Point mutations in an antibody Fv against a DUF6888 domain-containing protein

The surface covered by the binder spanned one face of a helix, the neighbouring strands and their connecting loops in a DUF6888 domain-containing protein from Nostocales. The structures described here were computed, and every effect on binding is likewise a prediction rather than a measurement.

Target sequence: MEPTPEQKTVMYRICQQLTKMYTPIYLVTTDTRTGDLIIIAGEEIEASISPEGKVSYESTEAEF

Starting Fv: VH: QVQLVQSGAEVKKPGASVKVSCKASGYTFTKYDMHWVRQAPGQGLEWMGETIIIFDLITYNEKFKGKATMTRDTSTSTAYMELSSLRSEDTAVYYCTILPSPLLDDAYWGQGTLVTVSS VL: DIVMTQTPLSLSVTPGQPASISCRSSQSLKTPSREEELEWYLQKPGQSPKLLIYKVSNRASGVPDRFSGSGSGTGFTLKISRVEAEDVGVYYCFQSTHVQYTFGGGTKLEIK

Computed backbone of the complex, before any changes:
């Protein structure tokens, strides 16, 4: 499944920012059930990008 | 005790610019995204855009692209919104706000900043 | 862009009586990946808005249980079971399901 143009643009900008922060990127993949683009990085960043380009993110540690 | 404190009211002439600040405290600044909302006198609320603070990623309401520039400074825990080429219809109260998200089942609003544009 | 249409534009309610405010979206707020992100805010005179309801039906902290939200898809409702004087203000629905987030036009509640 190929990401949408919106997802590609947002993914590029998130990855640019993560590398400026010296934060390793561990996974970039598409969740085929939802169409979301998933990025796992750093100590507990999990970001999702919807097909429209909406970003949500979670951490298993609430504070850092 | 999340708190958002905005800069004071501004009076500007048409064609000028203004930069509204929003100082955040009581939480780690990169944890929550910052939204901007305007309210023209006697009018409703209008979403202007958001800054995803941790990623320095901005999504603008298309209506305000070219008018508004949203930035943030993580060293001072401050978000900014700059309005350019001011017109009388830009007269409004501008709010910074944190809205519900997967990380937050609540909302926090700044006190609002009145920007008045008059000749 | 998603248009959020609120009805009525205003209502005047005797204290103790129920009130109901409707919010309709021009597109469905259901998506495969996310819960419906529909919120209700109250802006009391001279104040910043305050959250009442998030994700359609969840009351925010400190919100009295006389407020309830319901709906799905394109139609959403805020109900106040017994209106009190402190409930005066303008109510806004807000969607953040679709990227160009939008408020409804507002519903003014007054006491008779």
């Amino acid at each position: 499944m190929e990401p949408t143009p919106e997802q590609k643009t947002v993914m590029y900008r998130i990855c640019q920012q993560l590398t400026k922060m010296y934060t390793p990127i561990y996974l970039v993949t598409t969740d085929t059930r939802t169409g979301d683009l998933i990025i796992i990085a750093g100590e507990e960043i999990e970001a999702s990008i919807s097909p429209e380009g909406k970003v949500s993110y979670e951490s298993t540690e609430a504070e850092f | 005790q999340v708190q958002l404190v905005q800069s004071g009211a501004e009076v500007k002439k048409p064609g000028a610019s203004v930069k509204v600040s929003c100082k955040a405290s009581g939480y780690t600044f990169t944890k929550y995204d910052m939204h901007w909302v305007r309210q023209a006198p006697g009018q409703g609320l209008e979403w202007m855009g958001e800054t995803i603070i941790i990623f320095d990623l901005i999504t603008y309401n298309e209506k305000f692209k070219g008018k508004a520039t949203m930035t943030r400074d993580t060293s001072t825990s401050t978000a900014y919104m700059e309005l350019s080429s001011l017109r009388s219809e830009d007269t409004a109260v501008y709010y910074c706000t944190i809205l519900p998200s997967p990380l937050l089942d609540d909302a926090y609003w700044g006190q609002g900043t009145l920007v008045t544009v008059s000749s | 862009d998603i248009v959020m249409t609120q009805t009525p534009l205003s209502l005047s309610v005797t204290p103790g009586q129920p009130a109901s405010i409707s919010c309709r979206s021009s597109q469905s707020l259901k998506t495969p990946s996310r819960e419906e992100e529909l919120e209700w805010y109250l802006q009391k005179p001279g104040q910043s808005p305050k959250l009442l309801i998030y994700k359609v039906s969840n009351r925010a902290s400190g919100v009295p249980d006389r407020f309830s939200g319901s709906g799905s898809g394109t139609g959403f409702t805020l109900k106040i079971s017994r209106v009190e004087a402190e409930d005066v203000g303008v109510y806004y629905c807000f969607q953040s399901t679709h990227v160009q987030y939008t408020f409804g036009g507002g519903t003014k509640l007054e006491i008779k």

Binder residues carry the prefix H: for the heavy chain or L: for the light chain, and target residues carry none. Numbering runs sequentially along each chain and follows no antibody scheme. In the starting model, the heavy chain lay against Y57 and a hydrophobic patch including I14, L18 and A47, while the light chain met D36, E52 and K54. Each variant carried one mutation and was compared with the incumbent, the best design up to that point.

L:P32E, in CDR-L1, gave a poorer predicted binder than the starting design. The proline had only grazed T34, and the glutamate found no stable partner. Hydrogen bonds were lost elsewhere, from L:S33 to D36, from L:H98 to E52 and from the H:K31 backbone to Y57. Proline restricts the backbone, so it may have served mainly to hold the loop in shape.

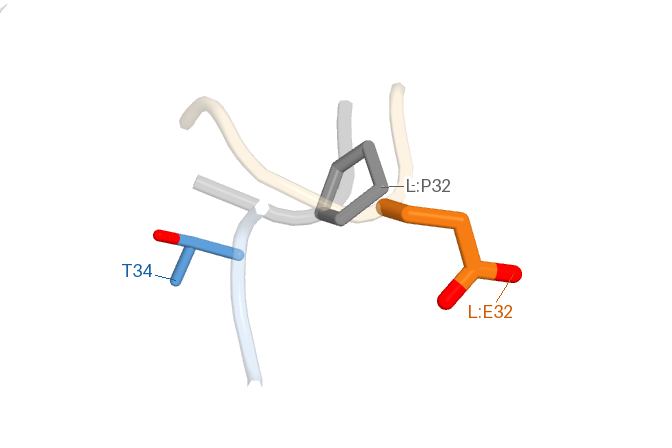
L:P32E near target T34, with the old side chain in gray, the new one in orange and target residues in blue. The close-ups each come from a single predicted structure, whose polar contacts are dashed; the text follows the consensus of the predictions, so the two can differ.

With L:R34V, in the same loop, the modelled interaction got weaker. The arginine had formed a salt bridge with D36 and hydrogen bonds to S48 and S56, none of which a valine side chain can supply. Valine packed against K54 instead, L:Y101 lost its contact with that lysine, and H:F55 gained one with Y57. The new packing apparently did not compensate for the polar network, and the arginine was kept.

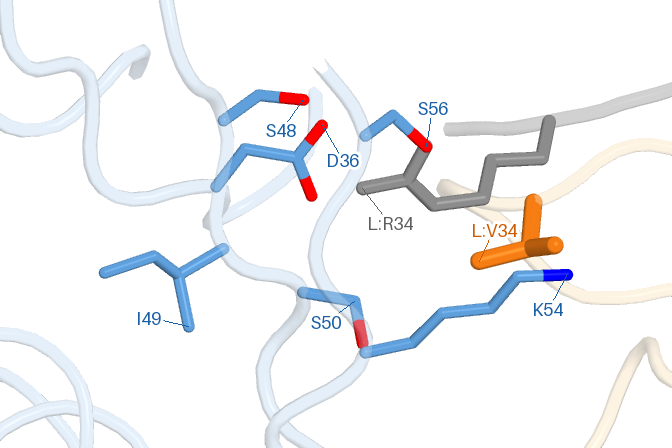
L:R34V with target D36, S48, S50, K54 and S56.

H:L103M, in CDR-H3, was predicted to bind more tightly and became the incumbent. Leucine had packed against Y57 and E58, and methionine kept those contacts while also reaching S59. Its longer, unbranched side chain probably followed the end of this target strand more closely.

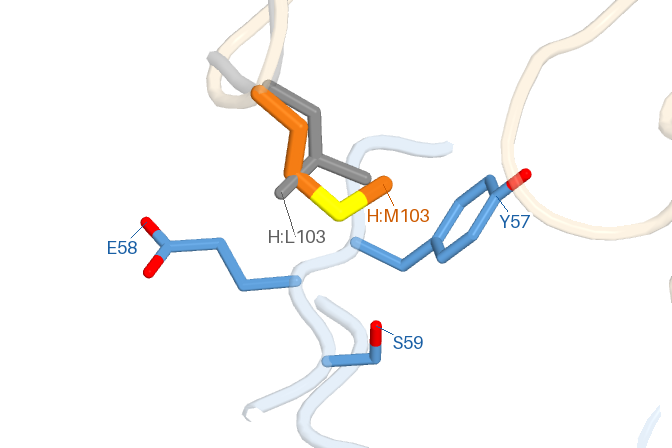
H:L103M with target Y57, E58 and S59.

The CDR-L3 mutation L:S96L produced a much poorer predicted binder. Serine had hydrogen-bonded to K54 through its backbone, whereas the leucine variant could not be placed on the target with confidence. A larger hydrophobic side chain may have disturbed the loop in this polar region, but no reliable contacts were available to confirm that.

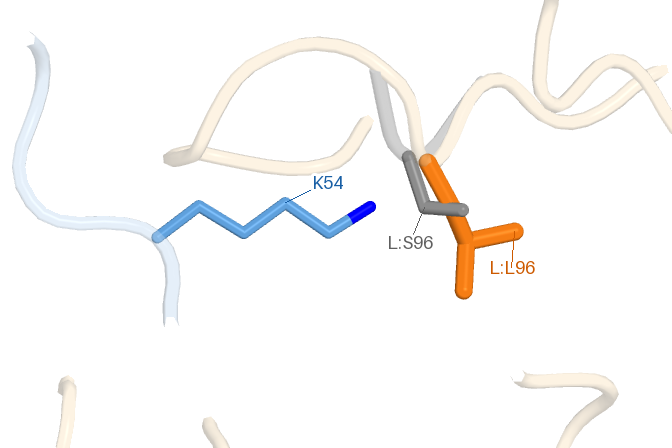
L:S96L laid onto the earlier design's pose, with target K54.

The modelled interaction got much weaker with H:F55L, in CDR-H2. The phenylalanine had packed against I14 and L18 on the helix and A47 and Y57 on the strands. With leucine, the complex had no dependable pose. Hydrophobicity alone seemed insufficient, perhaps because a broad, flat ring was needed to span the patch.

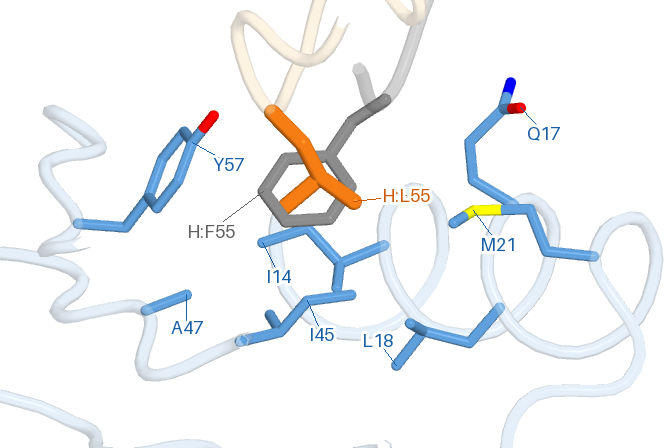
H:F55L with target I14, L18, A47, Y57 and nearby residues.

L:S33Y, in CDR-L1, was predicted to bind far more weakly. The serine had rested against T34 and hydrogen-bonded to D36, and replacing it left the binding orientation uncertain. Tyrosine also has a hydroxyl, but carries it at the end of a large ring, which plausibly did not fit so close to the target.

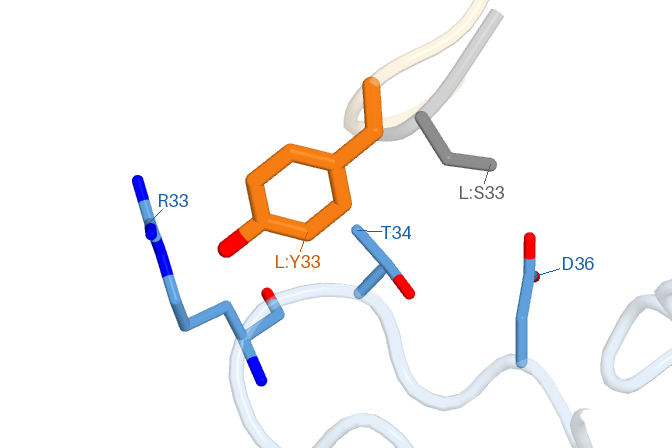
L:S33Y laid onto the earlier design's pose, with target R33, T34 and D36.

L:V99L, in CDR-L3, made the design a much poorer predicted binder. Valine had packed against E52 and K54 and formed a backbone hydrogen bond to E52. The leucine variant yielded no trustworthy arrangement of the complex, so contacts could not explain why such a conservative mutation cost so much.

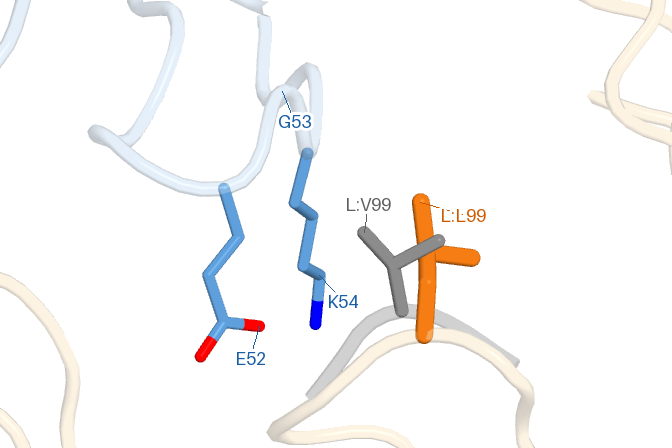
L:V99L laid onto the earlier design's pose, with target E52, G53 and K54.

L:S96D left predicted binding about the same, and the incumbent was retained. Aspartate preserved the backbone hydrogen bond to K54 but formed no salt bridge with it, while H:K31 gained packing against F64. Taken with the leucine result, this suggested that the position accepted a small polar side chain and contributed chiefly through its backbone.

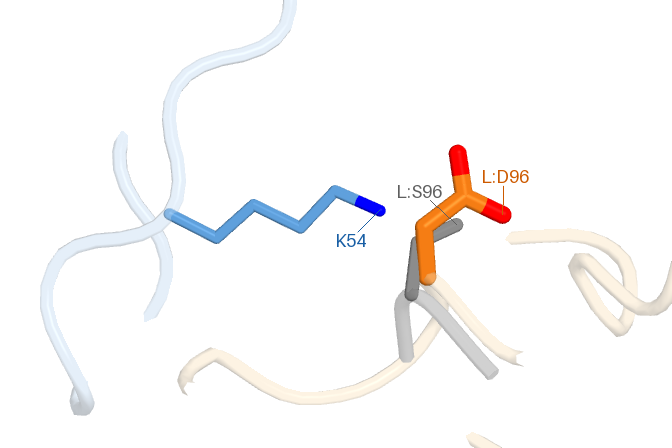
L:S96D with target K54.

H:M103A made the modelled interaction weaker. Methionine had covered Y57, E58 and S59, whereas alanine made only marginal contact with Y57. H:P102 gained packing against S56, and L:Y101 lost its contact with K54. The order of methionine, then leucine, then alanine was consistent with a position that rewarded reach along the strand, and methionine stayed.

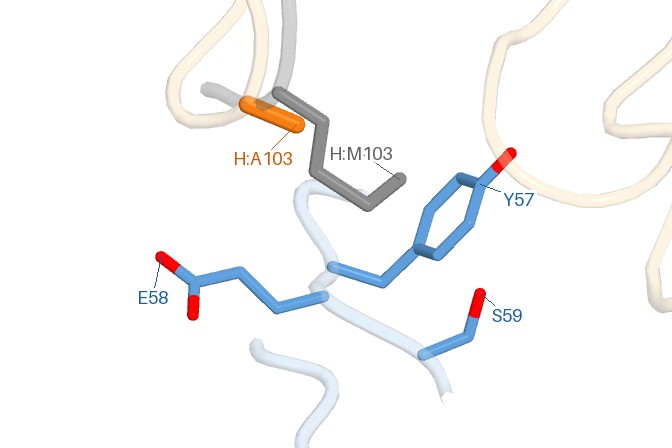
H:M103A with target Y57, E58 and S59.

At the adjacent CDR-H3 position, H:P102K gave a better predicted binder and was carried forward alongside H:L103M. Proline had simply packed against E58. Lysine maintained that packing and added a salt bridge to the same glutamate. The gain probably came from pairing a flexible, positively charged side chain with an acidic residue already within reach.

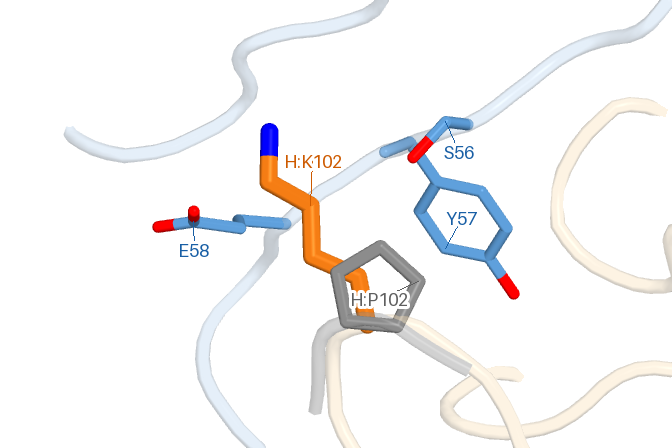
H:P102K with target S56, Y57 and E58.

The H:F55S variant was predicted to bind much more weakly than this incumbent. The ring that had covered I14, L18, A47 and Y57 was gone, and no convincing pose emerged. Serine is small and polar, and would be expected to leave the hydrophobic patch largely unfilled.

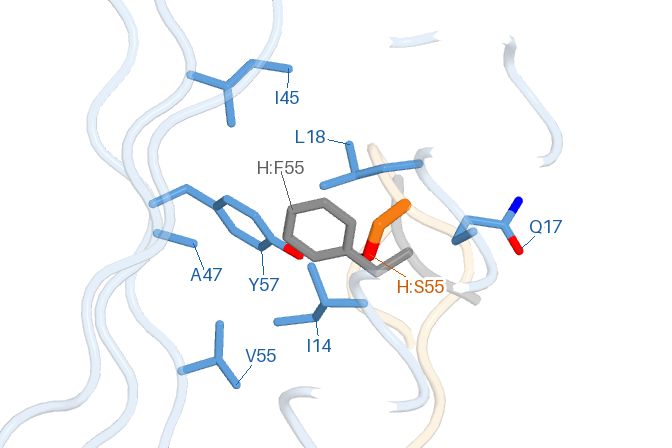
H:F55S with target I14, L18, A47, Y57 and nearby residues.

For L:Y101W, in CDR-L3, the modelled interaction got weaker. Tyrosine and tryptophan both packed against K54, so the contacts did not account for the difference. The larger ring may have been harder to accommodate, and it brought no new interaction with the target.

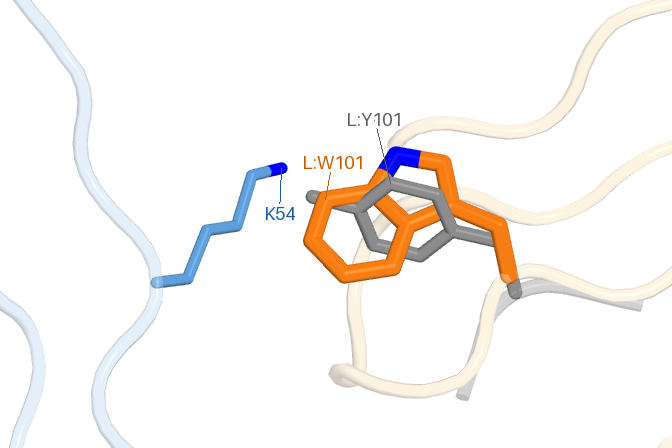
L:Y101W with target K54.

H:K102H was a far poorer predicted binder. Both the salt bridge and the packing with E58 disappeared, and histidine only brushed S56 and Y57, although H:D56 gained a backbone hydrogen bond to R13. Histidine is shorter than lysine and mostly uncharged at neutral pH. Because it also lost the E58 contact that even proline had made, shape probably mattered as well as charge.

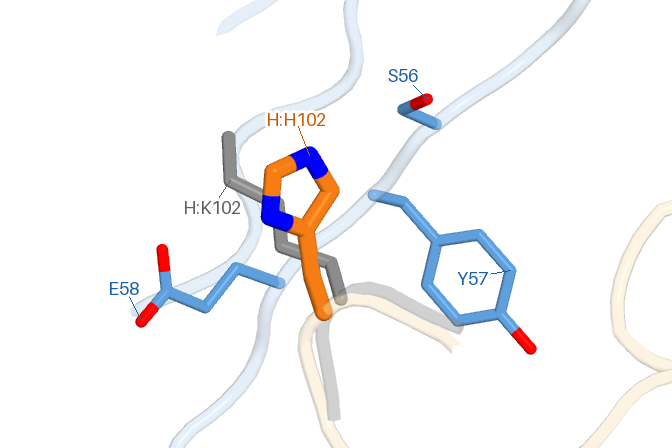
H:K102H with target S56, Y57 and E58.

With L:V99Y, the modelled interaction was essentially unchanged, and valine was kept. Tyrosine preserved the backbone hydrogen bond to E52 and the packing against K54, but no longer packed against E52. Elsewhere, H:T28 gained packing against E63, and L:R34 came close to the like-charged K54. Since tyrosine was tolerated, size alone could not explain the earlier result with leucine.

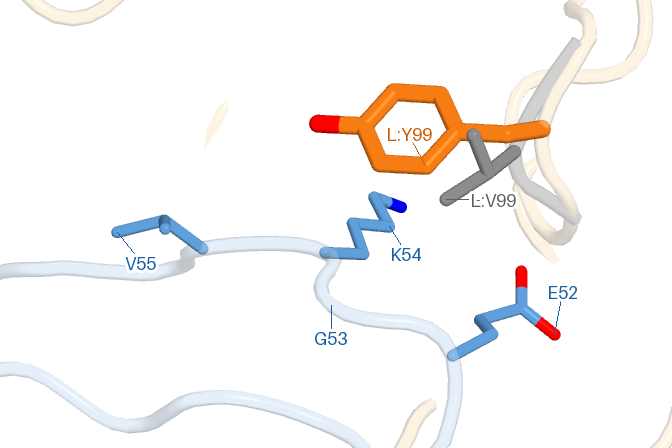
L:V99Y with target E52, G53, K54 and V55.

L:Y101E was predicted to bind more tightly and became the incumbent, retaining both heavy-chain mutations. Where tyrosine had packed against K54, glutamate formed a salt bridge with it. Nearby, L:R34 gained a hydrogen bond to the K54 backbone, the L:H98 backbone also bonded to K54, and L:V99 packed against G53. A complementary charge appeared to suit this lysine better than either aromatic ring, and may have helped the surrounding loops settle against the target.

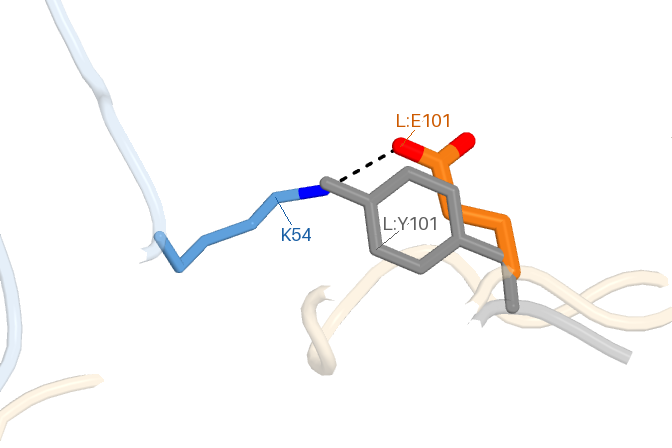
L:Y101E with target K54.

H:F55L, tested again in this background, made the modelled interaction much weaker. Leucine packed against I14 and L18 but lost the phenylalanine's contacts with A47 and Y57. New packing of H:I54 against I45 and of H:L57 against I14 did not make up the loss. Leucine thus reached the helix but not the strands, supporting the inference that the ring mattered because it bridged them.

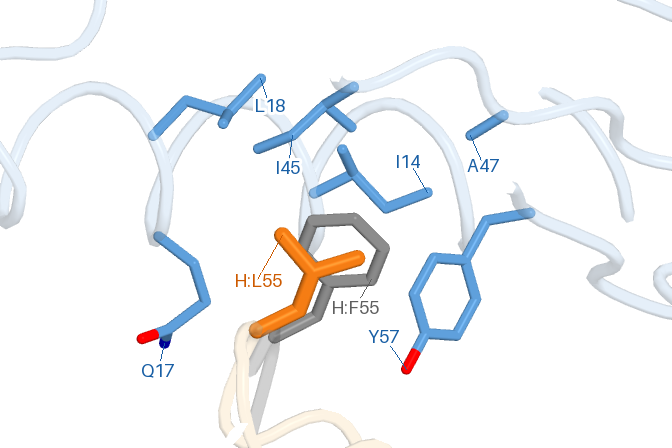
H:F55L with target I14, L18, A47, Y57 and nearby residues.

The best design overall was H:P102K/H:L103M/L:Y101E. It was a far better predicted binder than the starting Fv, and its interface was modelled with confidence. In that model H:K102 packed against E58 without the salt bridge seen earlier, so this charge pairing was less certain than the one between L:E101 and K54.

Final Fv: VH: QVQLVQSGAEVKKPGASVKVSCKASGYTFTKYDMHWVRQAPGQGLEWMGETIIIFDLITYNEKFKGKATMTRDTSTSTAYMELSSLRSEDTAVYYCTILPSKMLDDAYWGQGTLVTVSS VL: DIVMTQTPLSLSVTPGQPASISCRSSQSLKTPSREEELEWYLQKPGQSPKLLIYKVSNRASGVPDRFSGSGSGTGFTLKISRVEAEDVGVYYCFQSTHVQETFGGGTKLEIK

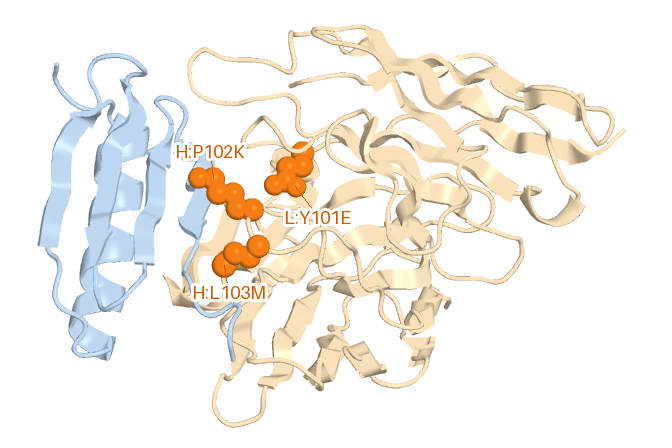
The whole final complex, with the target in pale blue, the binder in pale orange and side chains that differ from the start as orange spheres.

Overall, the predictions favored a binder that filled the target's hydrophobic patch and matched the charges beside it. Phenylalanine at H:55 was preferred across I14, L18, A47 and Y57, where leucine and serine were both very costly. Y57 was also engaged by H:K31, H:D33, H:I52 and H:I54, although those positions were not varied. Along Y57, E58 and S59, the models favored a long, flexible hydrophobic side chain at H:103 and lysine at H:102. In the light chain, they favored arginine at L:34 facing D36, a small hydrogen-bonding residue at L:33, and glutamate at L:101 facing K54.

The backbone hydrogen bonds from L:96 and L:99 to K54 and E52 persisted in the tolerated variants, with serine or aspartate at L:96 and valine or tyrosine at L:99. The predictions argued against leucine at either position, added aromatic bulk at L:33 or L:101, histidine at H:102, and shortening the side chain at H:103 or L:34. They also favored keeping proline at L:32 over glutamate, even though it made almost no contact with the target.